How can an antibody grip a patch where greasy side chains sit among charged ones? On this bacterial BolA family transcriptional regulator, a largely helical site mixes leucines with arginines and an aspartate, so a binder must cover nonpolar surface without stranding charges.

Target: MAMTIEEIEQFIITAVPDAKIEVTDMGGDGEHYSAVVTAASFKGLSRLAQHRLVYDAFGGRMGEELHALKLTTRIAE

Starting antibody Fv: VH: QVQLVQSGAEVKKPGSSVKVSCKASGGRFDFASSGWVRQAPGQGLEWVGSVFLLSDSTNYARKFQGRVTITADKSSNIAYMELTSLRFEDTAVYYCARDNSGYGSDDDDDDHDGMDVWGQGTTVTVSS VL: QSALTQPPSASGSPGQSVTISCTGTYNDSDEYLFESWYQQHAGKVPKLMIFEENNRPSGVPDRFSGSKSGNTASLTVSGLQAEDEADYYCSSLDIPRGRIVFGGGTKLTVL

Predicted starting complex, target first:
């Protein structure tokens, strides 16, 4: 069962409560998403750590209920 | 600078459990992943699992799912790997490592991605 | 996929160069795969030699170099010395899934 945009946003905001999140269903297929996640709590973290923090929000659902997620992270001021 | 010192060798019977400890000293452990890798006699390296301390997530290799638990106590700088329902093929040296892969390591001049600091290894022998 | 294939052995004479391959470093999220190489002398713990495809940690000689082309990562050891005789493992990190895999290892012999 594929995740909806709303479910993806909810997982991310639970893990990164200060995030501003923009999720796009890239093919309209419910399988391939992209997300832009902007948060002040990313300050001081490498890009790799920012990505791990977001991906870990899905609790192992990557490649399962959430088939593909292209991720961009940004530091909020 | 960071050193990882593991608990001593264990001899275990099939069906029992083992818990290996890994204590970090001389540096920071609270920003690192605790990665665990084993090596059976005459065999290659095999990733068992990791804990990512920033998010408190754990990831395990599929073959160990359900039998392994990896934890870390940031306040004591000790990580643990527990493997249950031991089999003869679990006989191996178990290494802990600082796994900076996927971390925002705070820069120390020597911090690198990947498993850059390794414990001395803990031999676990499963024998009847 | 996620399986990593290395040749089981490689050899060279002192002063020569040897390249060890690691194939299968591609997956669906390959923009987030980081390849690493580890050296292990007999009876010793592994040592990180290359991270993020082609970077050397401090203290690793510049005669060790890494590269990647398509789904194949390569470790090149130039100017072979007797002390380079060891087992070499490639590794790949799947960042979205938080999973690591090692290649089967390559025994490098210096003749």
């Amino acid at each position: 069962m594929a995740m909806t945009i709303e479910e993806i946003e909810q997982f991310i905001i639970t893990a990164v409560p200060d995030a501003k999140i923009e999720v796009t269903d890239m093919g309209g297929d419910g399988e391939h998403y992209s997300a832009v996640v902007t948060a002040a709590s990313f300050k001081g973290l490498s890009r790799l750590a920012q990505h791990r923090l977001v991906y870990d929000a899905f609790g192992g659902r990557m490649g399962e209920e959430l088939h593909a997620l292209k991720l961009t992270t940004r530091i909020a001021e | 600078q960071v050193q990882l010192v593991q608990s001593g060798a264990e001899v275990k019977k099939p069906g029992s459990s083992v818990k290996v400890s890994c204590k970090a000293s001389g540096g920071r452990f609270d920003f690192a992943s605790s990665g665990w890798v084993r090596q059976a006699p005459g065999q290659g390296l095999e990733w068992v699992g990791s804990v990512f301390l920033l998010s408190d997530s754990t990831n395990y290799a599929r073959k160990f799912q359900g039998r392994v638990t990896i934890t870390a106590d940031k306040s004591s700088n000790i990580a643990y790997m527990e493997l249950t329902s031991l089999r003869f093929e679990d006989t191996a040296v178990y290494y802990c490592a600082r796994d900076n892969s996927g971390y925002g390591s705070d820069d120390d001049d020597d911090d690198h991605d990947g498993m850059d600091v390794w414990g001395q290894g803990t031999t676990v022998t499963v024998s009847s | 996929q996620s399986a990593l294939t290395q040749p089981p052995s490689a050899s060279g004479s002192p002063g020569q160069s040897v390249t060890i391959s690691c194939t299968g470093t591609y997956n669906d999220s390959d923009e987030y795969l980081f390849e690493s190489w580890y050296q292990q002398h007999a009876g010793k713990v592994p040592k990180l030699m290359i991270f993020e495809e082609n970077n050397r940690p401090s203290g690793v000689p510049d005669r060790f170099s890494g590269s990647k082309s398509g789904n194949t990562a390569s470790l090149t050891v130039s100017g072979l010395q007797a002390e380079d005789e060891a087992d070499y493992y490639c590794s790949s990190l799947d960042i979205p899934r938080g999973r690591i895999v090692f290649g089967g290892g390559t025994k490098l012999t210096v003749l």

All structures and binding outcomes here are computed, with no measured affinities behind them. Binder residues are marked HC (heavy chain) or LC (light chain), unmarked residues are the target's, and numbering is sequential along each chain.

Initially, HC Phe52 lies against Arg52, HC Leu54 against Leu45 and HC Asp113 against Leu48, while HC Ser55 and HC Ser57 hydrogen-bond to Asp56. LC Tyr32 meets His51, and LC residues 95 to 97 cover Leu48, Arg52, Tyr55 and Met62. This design is the first running best.

## Candidate 1

What does LC Asp28 to Asn do in CDR-L1? Predicted binding is about the same, so the running best stays. The aspartate only grazes His67 and the asparagine has no lasting partner, suggesting this charge matters little.

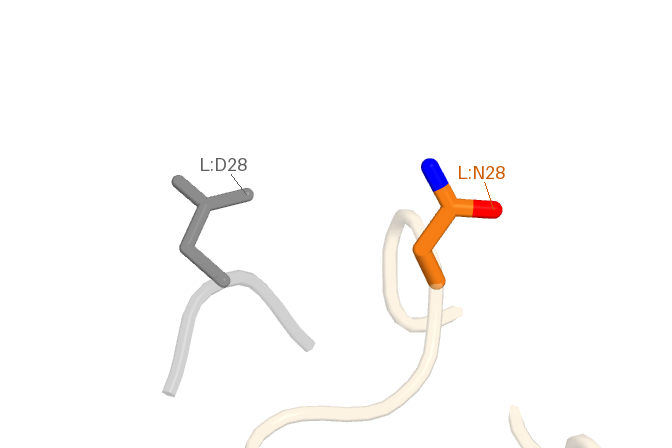
LC Asp28 to Asn, old binder overlaid on the new pose, with old side chains gray, new ones orange and target residues blue in close-ups, though none is near enough here. These views use one predicted model apiece and draw its polar contacts as dashes; the text counts only contacts that most of the models share.

## Candidate 2

How does LC Tyr32 to Glu fare in CDR-L1? Predicted binding is stronger, making this the running best. Tyrosine rests on His51 and hydrogen-bonds to the Leu71 backbone. Glutamate still rests on His51, hydrogen-bonds to it and forms a salt bridge with Arg47. This charge pairing probably outweighs LC Ile95 losing Leu48.

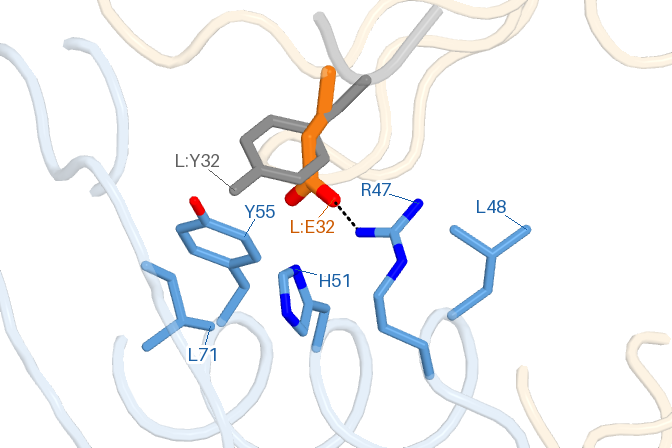
LC Tyr32 to Glu, with Arg47, His51 and Leu71.

## Candidate 3

What follows from LC Glu52 to Ile in CDR-L2? Predicted binding is far weaker, and the edit is dropped. Glutamate merely brushes Leu48, and isoleucine makes no stable contact. Packing also disappears between HC Ser55 and Asp56 and between LC Ile95 and Arg52, so the damage may be indirect.

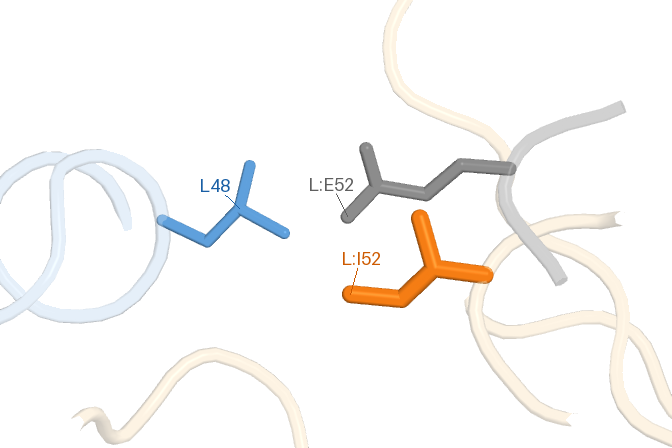
LC Glu52 to Ile, beside Leu48.

## Candidate 4

And LC Phe34 to Tyr, which adds a hydroxyl in CDR-L1? The edit gives stronger predicted binding and joins the running best. Phenylalanine packs against Leu48, whereas tyrosine just reaches Arg47. A hydroxyl could suit that polar neighbour, but so faint a contact hardly explains the gain.

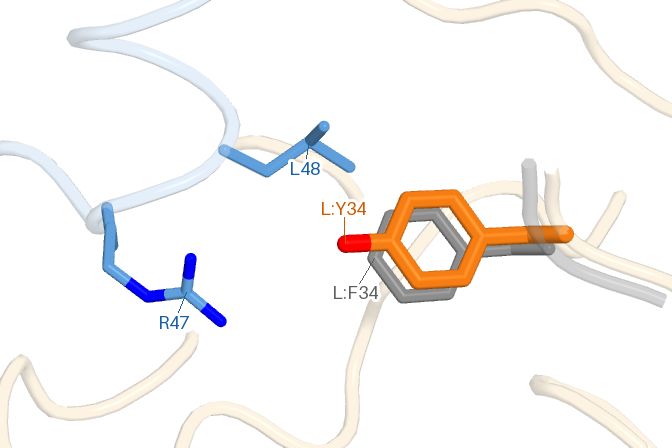
LC Phe34 to Tyr, with Arg47 and Leu48.

## Candidate 5

Does HC His112 to Asp matter in CDR-H3? Predicted binding hardly moves, and histidine stays. Neither residue holds onto the target, so the added charge seemingly has no partner.

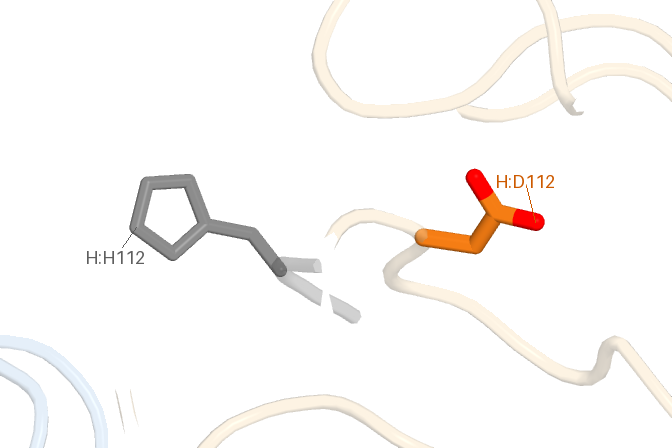
HC His112 to Asp, old binder overlaid on the new pose.

## Candidate 6

What comes of HC Asp111 to Ala, LC Pro96 to Trp and LC Arg97 to His, all in CDR3 loops? Predicted binding is far weaker; none is kept. Previously, the aspartate skims Ser46, the proline sits on Tyr55, and the arginine contacts Met62 and hydrogen-bonds to the His67 backbone. The candidate has no reliable pose, and no single edit can be blamed.

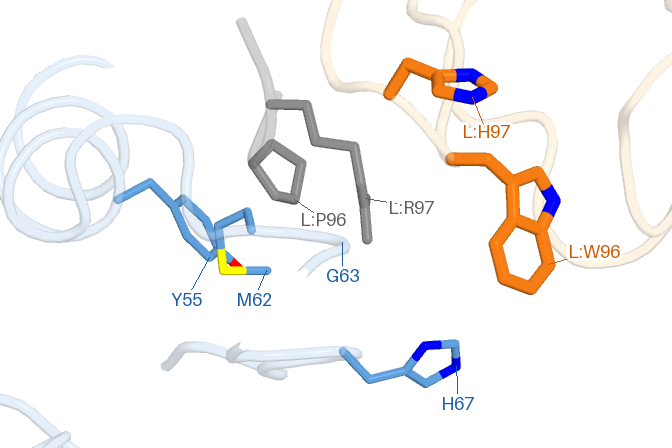
LC Pro96 to Trp and LC Arg97 to His, overlaid on the earlier pose near Tyr55, Met62 and His67.

## Candidate 7

What about HC Phe31 to Tyr in CDR-H1? Predicted binding is essentially unchanged, as is the running best. The ring loses its contact with Leu45, while HC Asp111 gains a hydrogen bond to the Arg47 backbone, perhaps compensating.

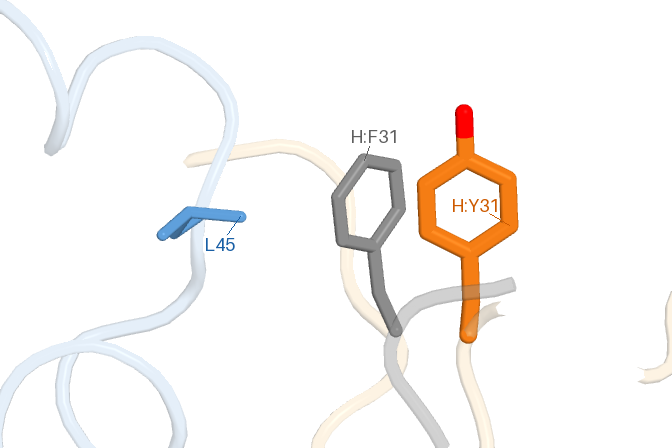
HC Phe31 to Tyr, beside Leu45.

## Candidate 8

What happens with LC Glu32 to Gln? Predicted binding weakens, so glutamate remains. The neutral amide trades the Arg47 salt bridge and His51 hydrogen bond for bonds to Tyr55 and the Leu69 backbone, and LC Arg97 releases His67. Since glutamate beats both tyrosine and its own near twin, charge is the likely advantage.

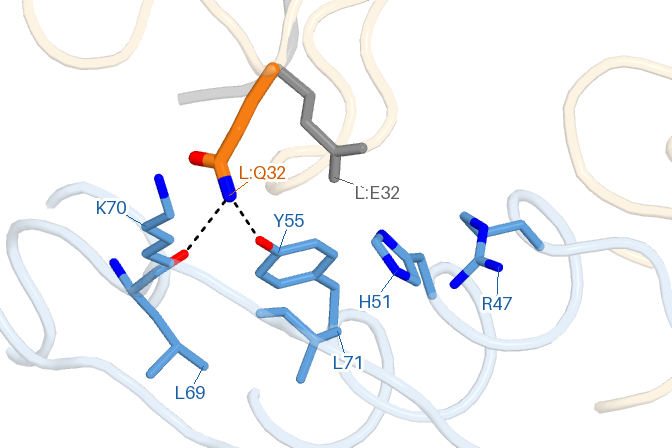
LC Glu32 to Gln, with Arg47, His51, Tyr55 and Leu69.

## Candidate 9

How do HC Phe52 to Gln and HC Ser57 to Arg in CDR-H2 combine with HC Gly104 to Tyr in CDR-H3? They give far weaker predicted binding and are discarded. Beforehand, phenylalanine covers Ala49, Arg52 and Leu53, serine bonds to Asp56, and glycine grazes Ser46. No dependable pose emerges afterwards; lost packing or added bulk could be responsible.

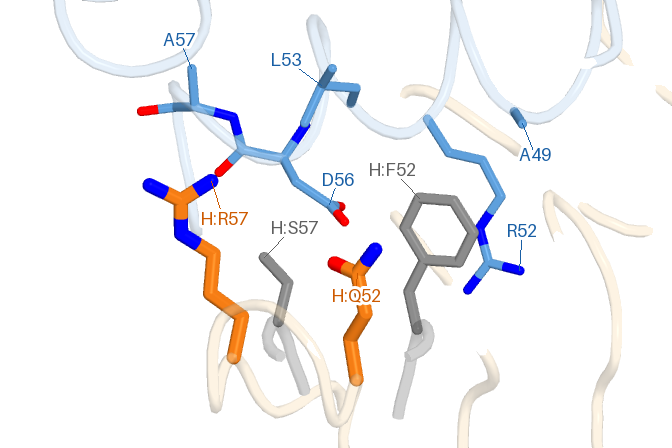
HC Phe52 to Gln and HC Ser57 to Arg, with Ala49, Arg52, Leu53 and Asp56.

## Candidate 10

What results from HC Phe52 to Gln, HC His112 to Lys and LC Pro96 to Ile? Again predicted binding is far weaker, and the running best stands. Glutamine only brushes Leu53 and Asp56, lysine stays unengaged, and isoleucine adds Met62 to the Tyr55 contact. The pose shifts: new contacts form with Arg52 and Asp56, but HC Leu54 leaves Leu45, and HC Ser55 and HC Ser57 lose their Asp56 bonds. The missing ring is a plausible cause, though never tested alone.

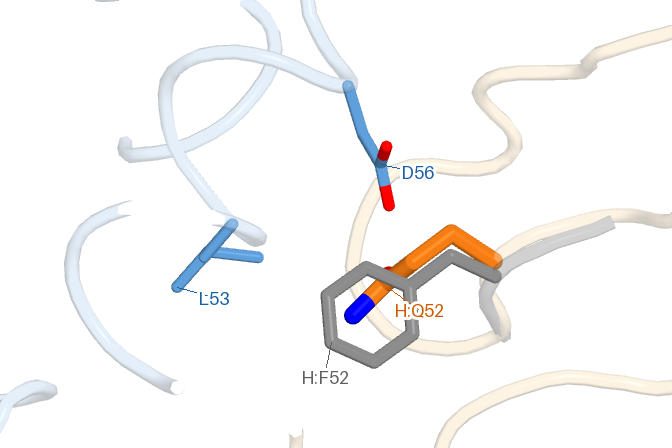
HC Phe52 to Gln, old binder overlaid on the new pose, with Leu53 and Asp56.

## Candidate 11

What do HC Phe29 to Leu, HC Ser57 to Ala and HC Ser101 to Leu do, one in each heavy-chain CDR? Predicted binding strengthens, and all three enter the running best. HC position 29 remains out of contact, alanine touches Asp56 without serine's hydrogen bond, and HC position 101 keeps its backbone bond to Ser46. LC Arg97 loses its His67 bond, but HC Tyr103 settles onto Leu45 and Ala49, and HC Asp113 onto Leu48. Better CDR-H3 packing may explain the gain, though no one edit earns the credit.

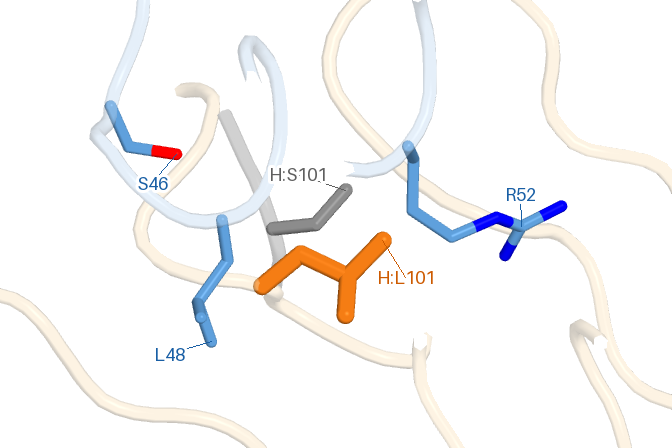
HC Ser101 to Leu, with Ser46, Leu48 and Arg52.

## Candidate 12

How do HC Asp30 to Ser, HC His112 to Asp and LC Arg97 to Leu fare? With far weaker predicted binding, the set is rejected. Neither HC position engages the target before or after, and leucine retains arginine's Met62 contact. Yet LC Glu32 loses both Arg47 and His51, suggesting a disturbance that spreads.

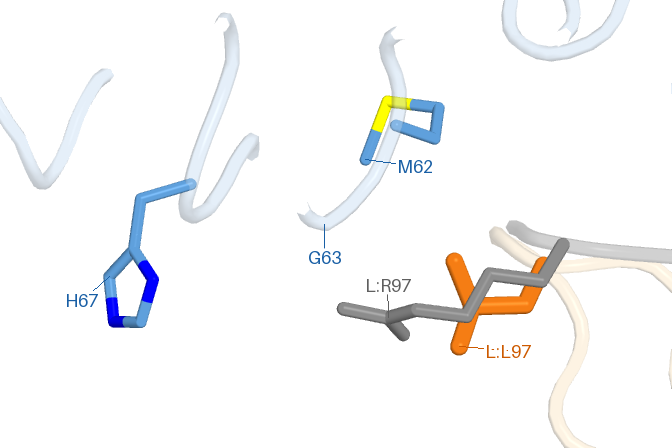
LC Arg97 to Leu, with Met62, Gly63 and His67.

## Candidate 13

What does LC Arg97 to Leu do alone? Predicted binding is weaker, so arginine stays. Leucine still meets Met62, and LC Leu93 gains Leu48, but LC Glu32 loses its salt bridge and His51 packing, and LC Pro96 leaves Met62. Arginine may help position its neighbours. This edit plausibly accounts for part of the previous candidate's larger loss.

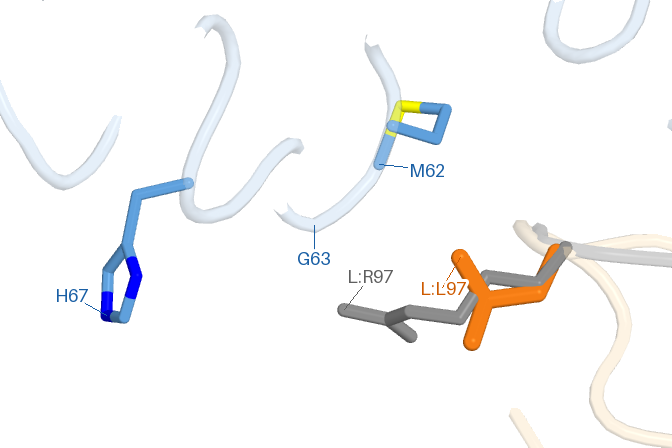
LC Arg97 to Leu alone, with Met62, Gly63 and His67.

## Candidate 14

Does HC Ser105 to Asp make a difference in CDR-H3? Predicted binding stays level, and the edit is not adopted. Neither side chain has a steady target partner, and LC Pro96 slips off Met62 at no evident cost.

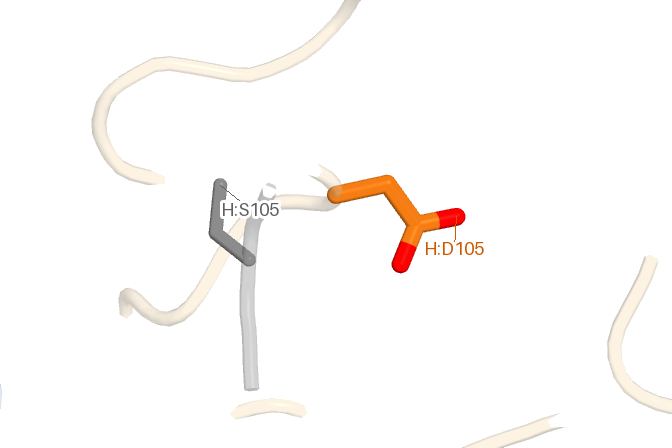
HC Ser105 to Asp, with no target residue nearby.

## Candidate 15

What about HC Gly102 to Leu, HC Asp111 to Ile and LC Arg97 to Thr? The outcome is far weaker predicted binding, leaving the running best in place. Originally glycine skims Ser46, aspartate is unengaged and arginine lies on Met62. Without a credible new pose, crowding near Ser46 and loss of the arginine are only guesses.

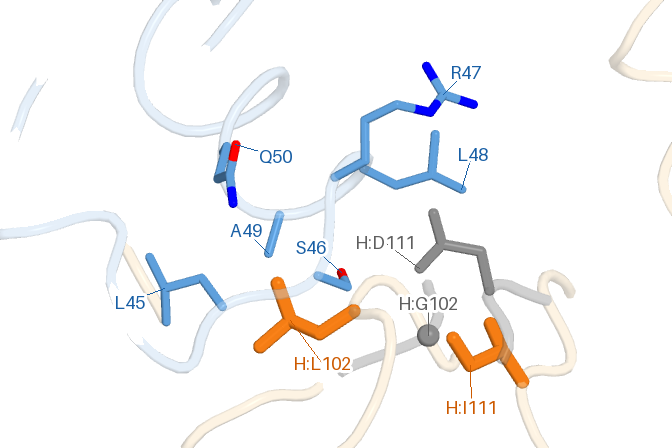
HC Gly102 to Leu and HC Asp111 to Ile, overlaid on the earlier pose near Leu45 through Gln50.

## Candidate 16

What does LC Glu31 to Asp change in CDR-L1? Little: predicted binding is similar, and glutamate is retained. The edit shortens the side chain while keeping its charge, and neither acid has a persistent target contact.

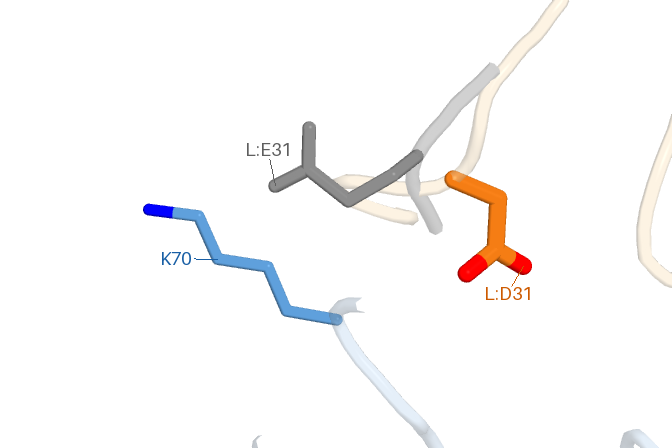
LC Glu31 to Asp, near Lys70.

## Candidate 17

What follows from HC Gly102 to Tyr, LC Pro96 to Arg and LC Arg97 to Tyr? Predicted binding becomes far weaker, and none carries forward. The HC tyrosine only grazes Gly44 and Ser46, the new arginine keeps Tyr55 but loses Met62, and the LC tyrosine still contacts Met62. LC Glu32 shifts toward Tyr55, LC Ile95 takes over its His51 packing, and HC Tyr103 leaves Ala49. The larger residues may distort both CDR3 loops.

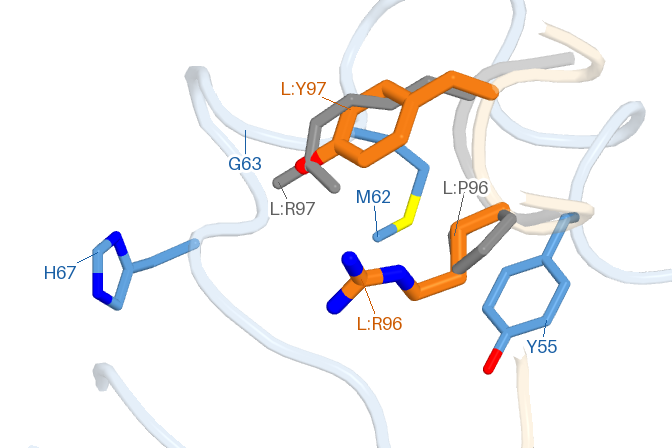
LC Pro96 to Arg and LC Arg97 to Tyr, with Tyr55, Met62 and His67.

## Candidate 18

How do HC Leu101 to Phe, HC Tyr103 to Asp and LC Asp30 to Glu fare? Predicted binding is weaker, so the running best holds. Phenylalanine keeps the Ser46 backbone bond and adds packing against Leu48, Ala49 and Arg52, while the LC acid brushes Lys70 instead of Ala68. Aspartate abandons tyrosine's contacts with Leu45 and Ala49. That nonpolar patch probably suits a ring better, although the edits are not separated.

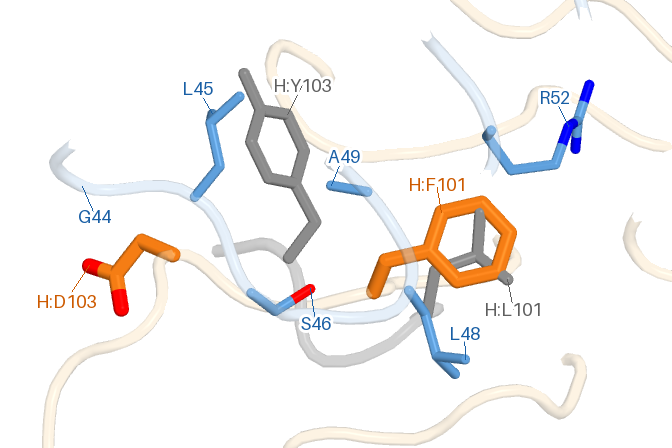
HC Leu101 to Phe and HC Tyr103 to Asp, with Leu45, Ser46, Leu48, Ala49 and Arg52.

## The resulting design

Candidate 11 is the overall best: VH: QVQLVQSGAEVKKPGSSVKVSCKASGGRLDFASSGWVRQAPGQGLEWVGSVFLLSDATNYARKFQGRVTITADKSSNIAYMELTSLRFEDTAVYYCARDNLGYGSDDDDDDHDGMDVWGQGTTVTVSS VL: QSALTQPPSASGSPGQSVTISCTGTYNDSDEELYESWYQQHAGKVPKLMIFEENNRPSGVPDRFSGSKSGNTASLTVSGLQAEDEADYYCSSLDIPRGRIVFGGGTKLTVL

It carries LC Glu32, LC Tyr34, HC Leu29, HC Ala57 and HC Leu101. Its predicted binding is far stronger than the starting design's, and its interface is confidently modelled. In this model, LC Tyr34 both hydrogen-bonds to Arg47 and packs against Leu48, which may explain its benefit.

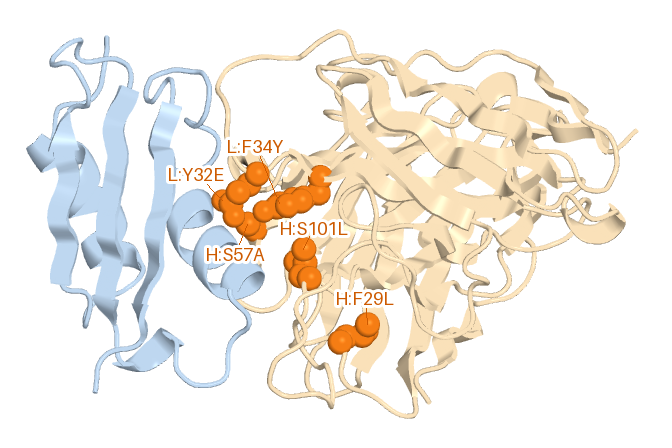
The final complex, target pale blue and binder pale orange, with side chains changed from the start as orange spheres.

## What this target wants

The predictions most clearly favor an acid at LC position 32, facing Arg47 and His51, with tyrosine at LC position 34 alongside. They also favor covering Leu45, Ala49, Leu53 and Arg52 with HC Phe52, HC Leu54 and HC Tyr103, though these residues are never edited alone. Small residues at HC positions 55 and 57 meet Asp56, and the HC Leu101 backbone bonds to Ser46. LC Ile95, LC Pro96 and LC Arg97 supply packing across Leu48, Arg52, Tyr55 and Met62.

The predictions argue against neutralizing LC Glu32, or making LC Glu52 or LC Arg97 aliphatic. More tentatively, since the evidence comes from combined edits, they disfavor polar replacements for HC Phe52 or HC Tyr103 and bulk at HC Gly102 or LC Pro96. Changing charges that have no steady target partner brings no predicted gain.